A methionine on a helix beside an accessible β-strand was the landmark of this site, with several binder side chains gathered around it. The target was a universal stress protein from an Acidimicrobiia bacterium, and the binder a 74-residue miniprotein.

Target: MHILIATAGALPASRVADLVATISTEPFHVSVMTVIEVPLSFLDDLDDGEWRPFDDGIDEDTLREKLVRRYVEERGTRLVEPVVAALRTHGIDGRTFLEEGDDAADVIVKVAAEQHVDMIVMGATRPIFDETVWSSVSVKVMQLSTIPLVLVPGVARSFDDVERDERRRVIDEQSV

Starting binder: DDDDISIQPILFIDEDGDYEFALFKKENGKISLLAYKRYDKDGNRIDEKDSDNPEFLKEFQEFKKIFKKFLLSR

Backbone model:
Amino acid sequence: MHILIATAGALPASRVADLVATISTEPFHVSVMTVIEVPLSFLDDLDDGEWRPFDDGIDEDTLREKLVRRYVEERGTRLVEPVVAALRTHGIDGRTFLEEGDDAADVIVKVAAEQHVDMIVMGATRPIFDETVWSSVSVKVMQLSTIPLVLVPGVARSFDDVERDERRRVIDEQSV
Amino acid sequence: DDDDISIQPILFIDEDGDYEFALFKKENGKISLLAYKRYDKDGNRIDEKDSDNPEFLKEFQEFKKIFKKFLLSR
Repeated sequence: MHILIATAGALPASRVADLVATISTEPFHVSVMTVIEVPLSFLDDLDDGEWRPFDDGIDEDTLREKLVRRYVEERGTRLVEPVVAALRTHGIDGRTFLEEGDDAADVIVKVAAEQHVDMIVMGATRPIFDETVWSSVSVKVMQLSTIPLVLVPGVARSFDDVERDERRRVIDEQSV
Repeated sequence: DDDDISIQPILFIDEDGDYEFALFKKENGKISLLAYKRYDKDGNRIDEKDSDNPEFLKEFQEFKKIFKKFLLSR
């Protein structure tokens, strides 16, 4: 069994690792991924030309790709590390995928398909589903893939929790 | 299976340990709930909807196999 854990940094890492550790089918593989959107301001700085005075035969596109990859790896490592560390407390060595893209759901589904993933674990809003669509990354993943999905809502009590409750209320009002 | 109708099993597990196993239908770009079973953190059934659906029963049996240790720890 191959499990893919997708995190944007707010996934409850200990609870997800505890759950994944309860799955005991052999062979057992875990991958941890995130999706980094590279800011337009970073891309604009690369295009300003200060990076180019030493471009002795190095393709400009190749240099840009290397700098973007470094950005993605630096940011992505920080986002996956809580999950990777929590998995290690259970003796699980999670393989990491630090992806670049502007649509997290498309990238998650692509990685899951390419890696022949059997199950996707993600964060979500509150777990009440009695209606069709909500506008989160997990809903888009559900729309794009039939791979079994485990949703683990975030635990932080904040103003975002209030906004989640309002979004749920709106979804309920749209039901007929 | 090549039509625009498919099913999607989803497991929800909240911060309190309550969980819901749900089956959704995807049809012509619309997602609708077919069935669910909901449990508290101790494994007591809280609620259910259309859980005698044959497709739900099949998917729920697969869920129970995969999550056997999780269910037994309740």

Nothing was measured in a lab: the structures were predicted, and each effect was judged by the model's score for the interface.

That methionine was target M142. The binder's first strand paired with target L149 and L151 through backbone hydrogen bonds from P9, L11 and I13, while its helix lay against target L19, T22, I23 and M119. All replacements below were in the binder, each variant built on the best design so far.

L11F made the modelled interaction stronger and was kept. Leucine, in the middle of the pairing strand, had packed against target V150. Phenylalanine preserved that contact and the backbone bonds while also reaching target L19, so the larger ring probably filled the hydrophobic space between target strand and helix better.

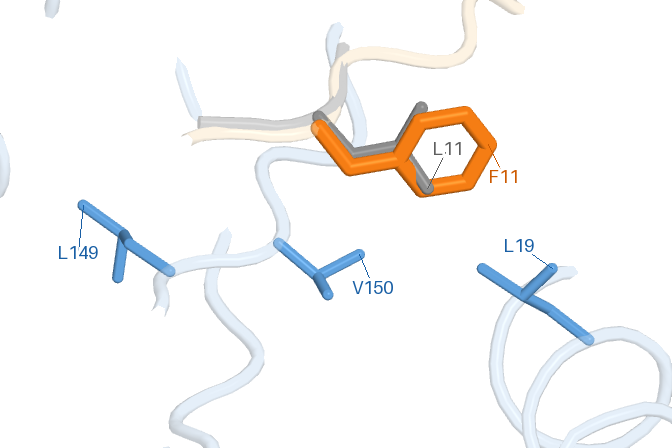
L11F near target L19, L149 and V150, with the old side chain gray, the new one orange and target residues blue. Only one of the repeated predictions is pictured each time, with dashes for its possible hydrogen bonds; the text goes by what most predictions agree on, which may be fewer bonds.

E15G with I66F came out far behind in the prediction. Loop residue E15 had grazed target R15, P153 and G154, whereas glycine only brushed R15, and neighboring binder D14 lost its backbone hydrogen bond to that arginine. On the helix, F66 kept target M1 and M119 but lost I23. Either a looser loop or an ill-fitting ring could have been responsible.

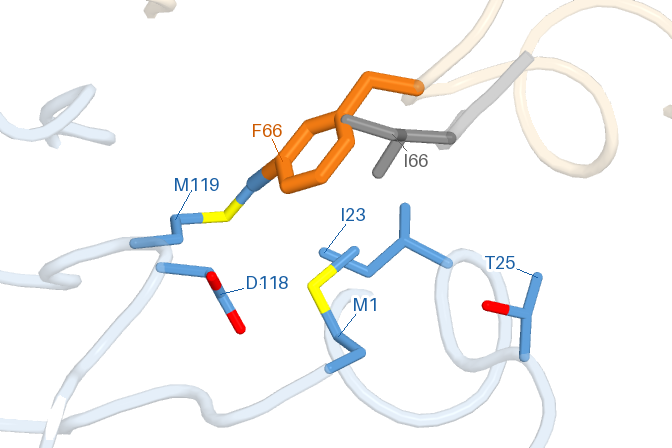
I66F near target M1, I23 and M119.

F70Y with R74Q was predicted to boost binding, and both were carried forward. Helix residue F70 had rested on target L19 and T22; tyrosine added D18, plausibly because a ring with a polar tip suited the boundary between greasy and charged surface. Position 74 had no steady target contact before or after, which made tyrosine the likelier contributor, though it was not tested separately.

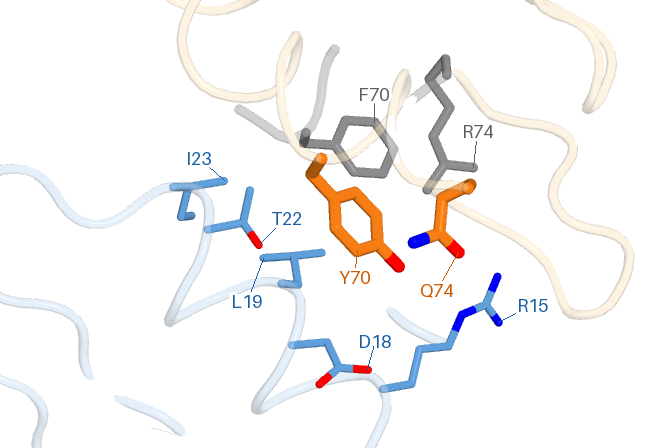
F70Y and R74Q, with target D18, L19 and T22.

Y70V was far inferior by the score. Valine touched only target L19, giving up D18 and T22. Elsewhere, binder F11 lost L19 and Q8 lost S145 and I147. A short, branched side chain apparently could not span this stretch of target helix as the ring had.

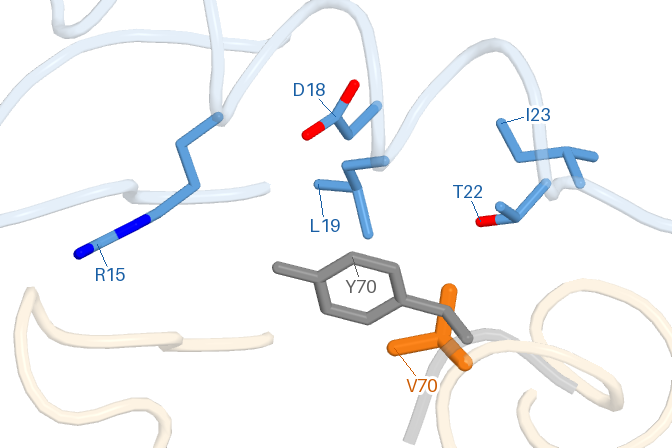
Y70V against target D18, L19 and T22.

Combining I7M, F11Y, F12M and F67W made the modelled interaction much weaker. Helix residue F67 had nestled against target I23, M119 and V150, but tryptophan made no steady contact, perhaps being too bulky. Y11 traded target L19 for M119, M12 kept P127 but exchanged L151 for F129 and P153, and M7 lost a faint touch on T146. The blame could not be assigned to any one replacement.

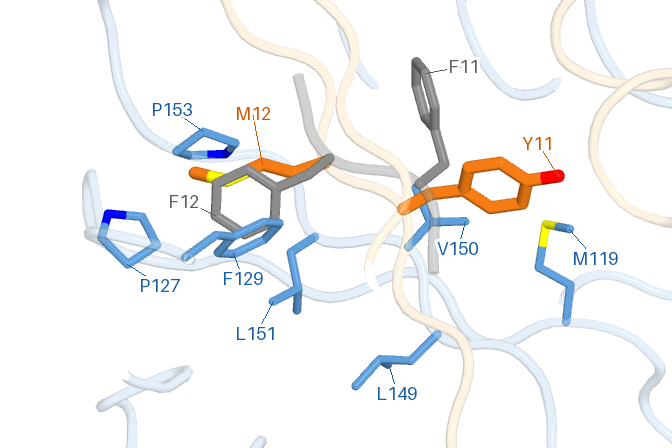
F11Y and F12M among target M119, P127, V150 and L151.

P9K, F12E, E48K and K64I together were computed to be highly unfavorable, leaving no reliable binding mode. Positions 48 and 64 had lacked steady target contacts, whereas P9 had packed on target P148 and F12 on P127 and L151. Introducing two charges along the pairing strand was a possible cause, but neither was isolated.

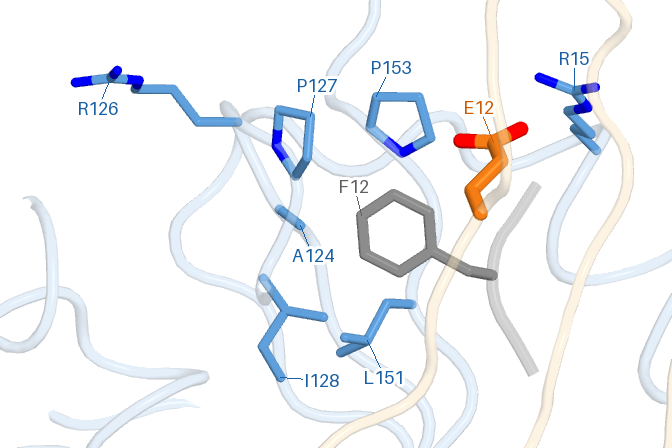
F12E laid onto the earlier design's pose, near target R15, P127 and L151.

P9L alone was predicted to diminish binding sharply. Proline had sat against target P148 and formed a backbone hydrogen bond with L149; leucine merely grazed both. Binder Q8 also lost its packing on target I147, and F11 on L19. In this sequence, proline's rigidity may have helped hold the strand in place.

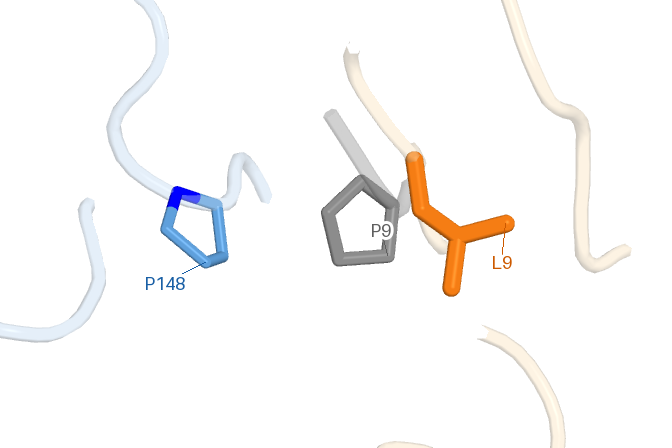
P9L beside target P148.

With Q8H, E20W, K26T and K69G, the design fell far behind, and the model could not place it with confidence. Q8 and K26 had hydrogen-bonded to the target backbone around M142, S145 and I147, which histidine and the short threonine might not have reached in the same way. E20 had touched target F129 and K69 had touched T22, so every replacement disturbed a contact.

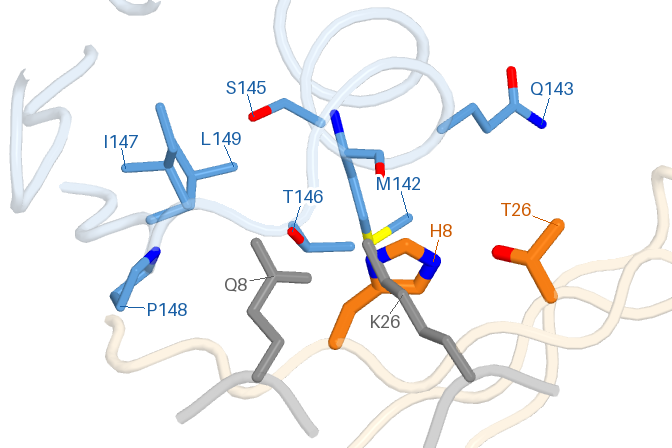
Q8H and K26T near target M142, S145 and I147.

E15M with K69E was also far inferior by the score. Methionine improved on glutamate's faint contacts, packing against target P153 and G154 and making a backbone hydrogen bond to R15. E69, however, only skimmed target T22, where lysine had packed, and binder Q8 and F11 lost contacts. Reversing a charge in the vicinity of target D18, or removing one near R15, may have outweighed the local gain.

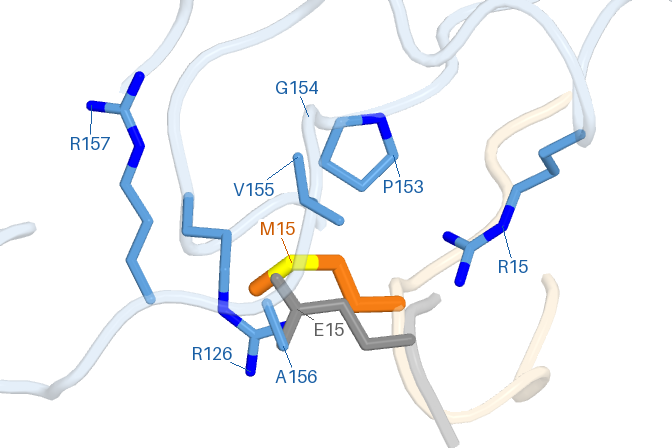
E15M near target R15, P153 and G154.

The combination Q8R, F11L, F12E and K26I was computed to be very unfavorable and yielded no dependable pose. It altered both side chains that had bonded to the backbone around target S145, and isoleucine could donate no such bond. It also removed the rings that had met target L19 and L151. Any of these could have contributed.

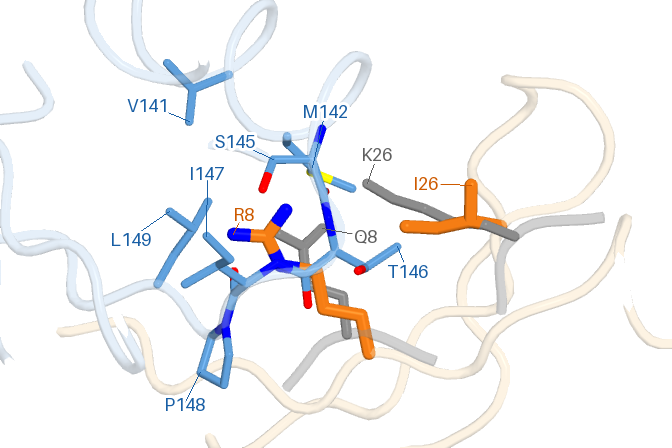
Q8R and K26I laid onto the earlier design's pose, near target M142, S145 and I147.

E15Q by itself made the modelled interaction much weaker. Like glutamate, glutamine only brushed target R15, P153 and G154, now along with V155, so the local contacts explained little. Farther away, binder I13 gained target V152, while F11 lost L19, F63 lost P148 and I66 lost M119. Every replacement tried at position 15 removed its negative charge, suggesting that attraction to target R15 mattered even without tight contact.

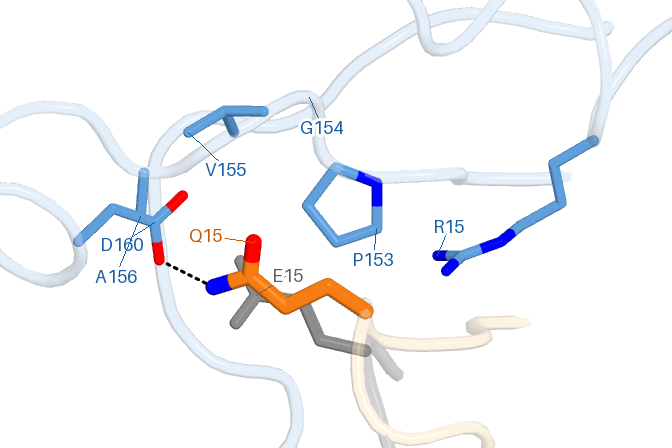
E15Q near target R15, P153 and V155.

D14N, A22L, I31V and I66V together came out far behind, with no trustworthy placement of the binder. D14 had made a backbone bond to target R15, and A22 had touched F129. I31 had lain on target M142 and Q143, and I66 on I23 and M119. Shortening both isoleucines, crowding position 22 and dropping another negative charge were all plausible costs.

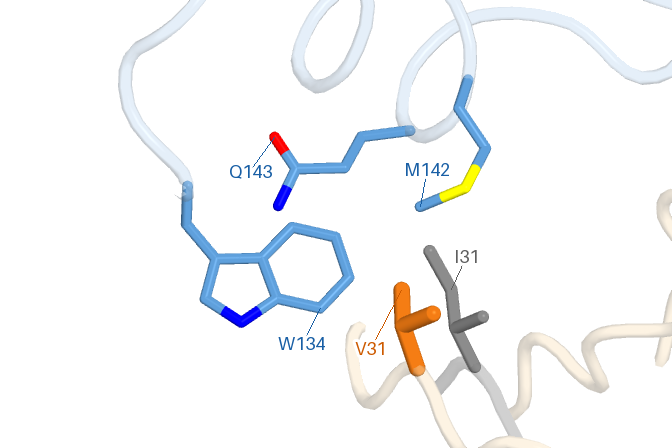
I31V near target W134, M142 and Q143.

P9L, I10V, F12K and K68E together proved superior by the score, and all four were kept. This time L9 retained the packing on target P148 and the backbone bond to L149. V10 kept L151 but lost M142 and L149, K12 kept L151 but lost P127, and position 68 still had no steady contact. Binder F67 gained target L19 as F11 lost it, and Q8 lost S145 and I147 contacts. These shifts did not clearly explain the gain, but they showed that a replacement unfavorable alone could be accommodated in a changed sequence.

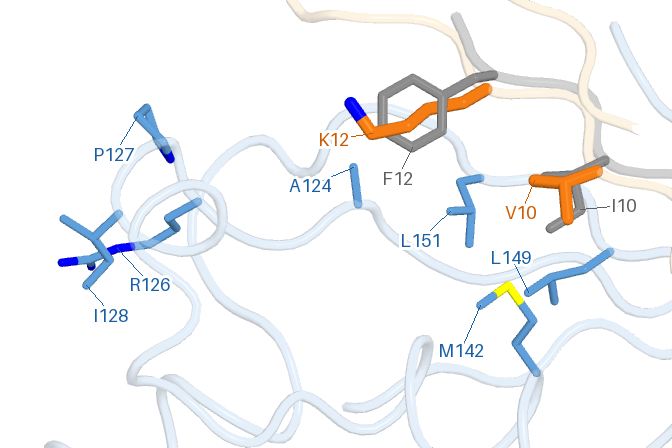
I10V and F12K near target P127, M142, L149 and L151.

S32T left the prediction essentially unchanged and was not kept. Neither serine nor threonine at this position on the third strand made steady contact with the target, consistent with the lack of effect.

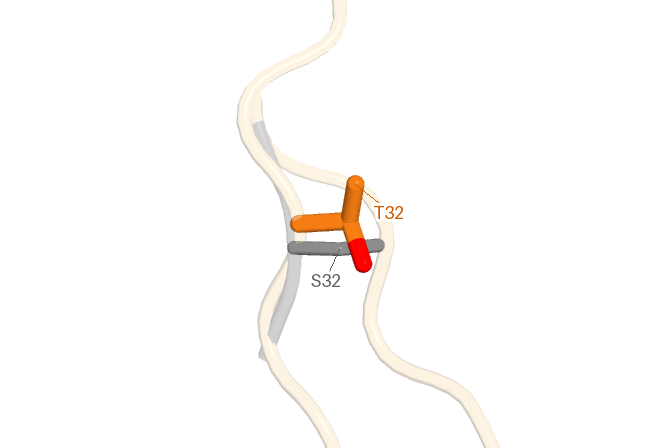
S32T, with no target residue close enough to be drawn.

I7E with Y70L was predicted to diminish binding greatly, and no convincing pose remained. I7 had only grazed target T146, whereas Y70 had covered D18, L19 and T22. Given the valine result, losing the ring was the likelier cause, although the new charge could also have contributed.

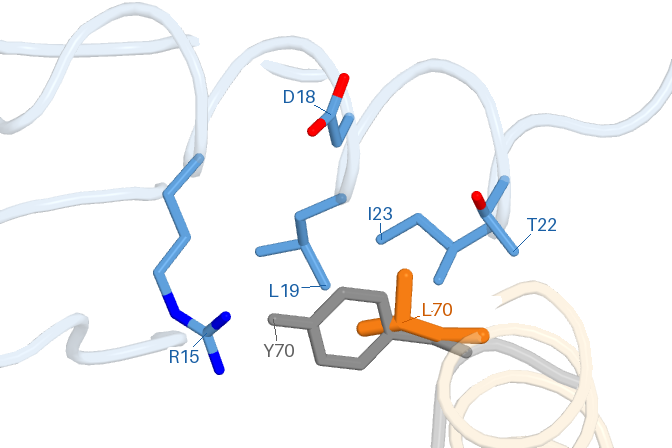
Y70L near target D18, L19 and T22.

The best design overall carried P9L, I10V, L11F, F12K, K68E, F70Y and R74Q. It came out far ahead of the start in the prediction, with a confidently modelled interface.

Final binder: DDDDISIQLVFKIDEDGDYEFALFKKENGKISLLAYKRYDKDGNRIDEKDSDNPEFLKEFQEFKKIFEKYLLSQ

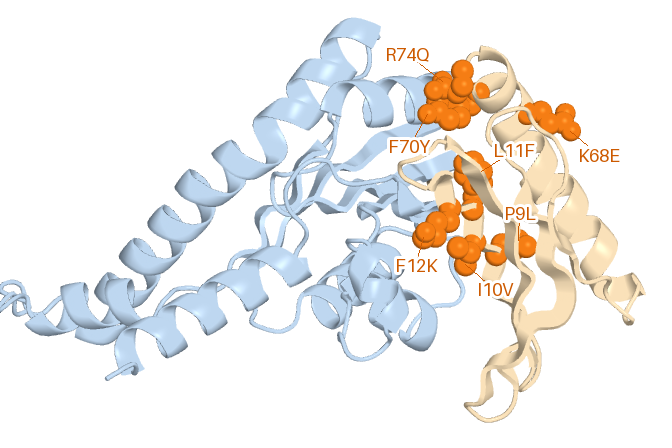
The final complex, with the target pale blue, the binder pale orange and side chains that differ from the start as orange spheres.

The predictions favored a binder strand that paired through positions 9, 11 and 13 with target L149 and L151, with phenylalanine preferred over leucine at 11, against V150. On the binder helix, they favored an aromatic residue at 70, tyrosine in the best design, across target D18, L19 and T22, with I66 and F67 covering the hydrophobic patch around I23 and M119. Binder Q8 and K26 supplied hydrogen bonds to the target backbone from M142 to I147, though their importance was never tested singly. Position 12 did not need a ring, at least in the final sequence.

The changes to avoid, by these predictions, were shrinking position 70 to an aliphatic side chain, removing the negative charge at 15, and swapping P9 for leucine on its own. Bulkier residues at 66 and 67 and glutamate at 12 were also suspect, but appeared only alongside other replacements.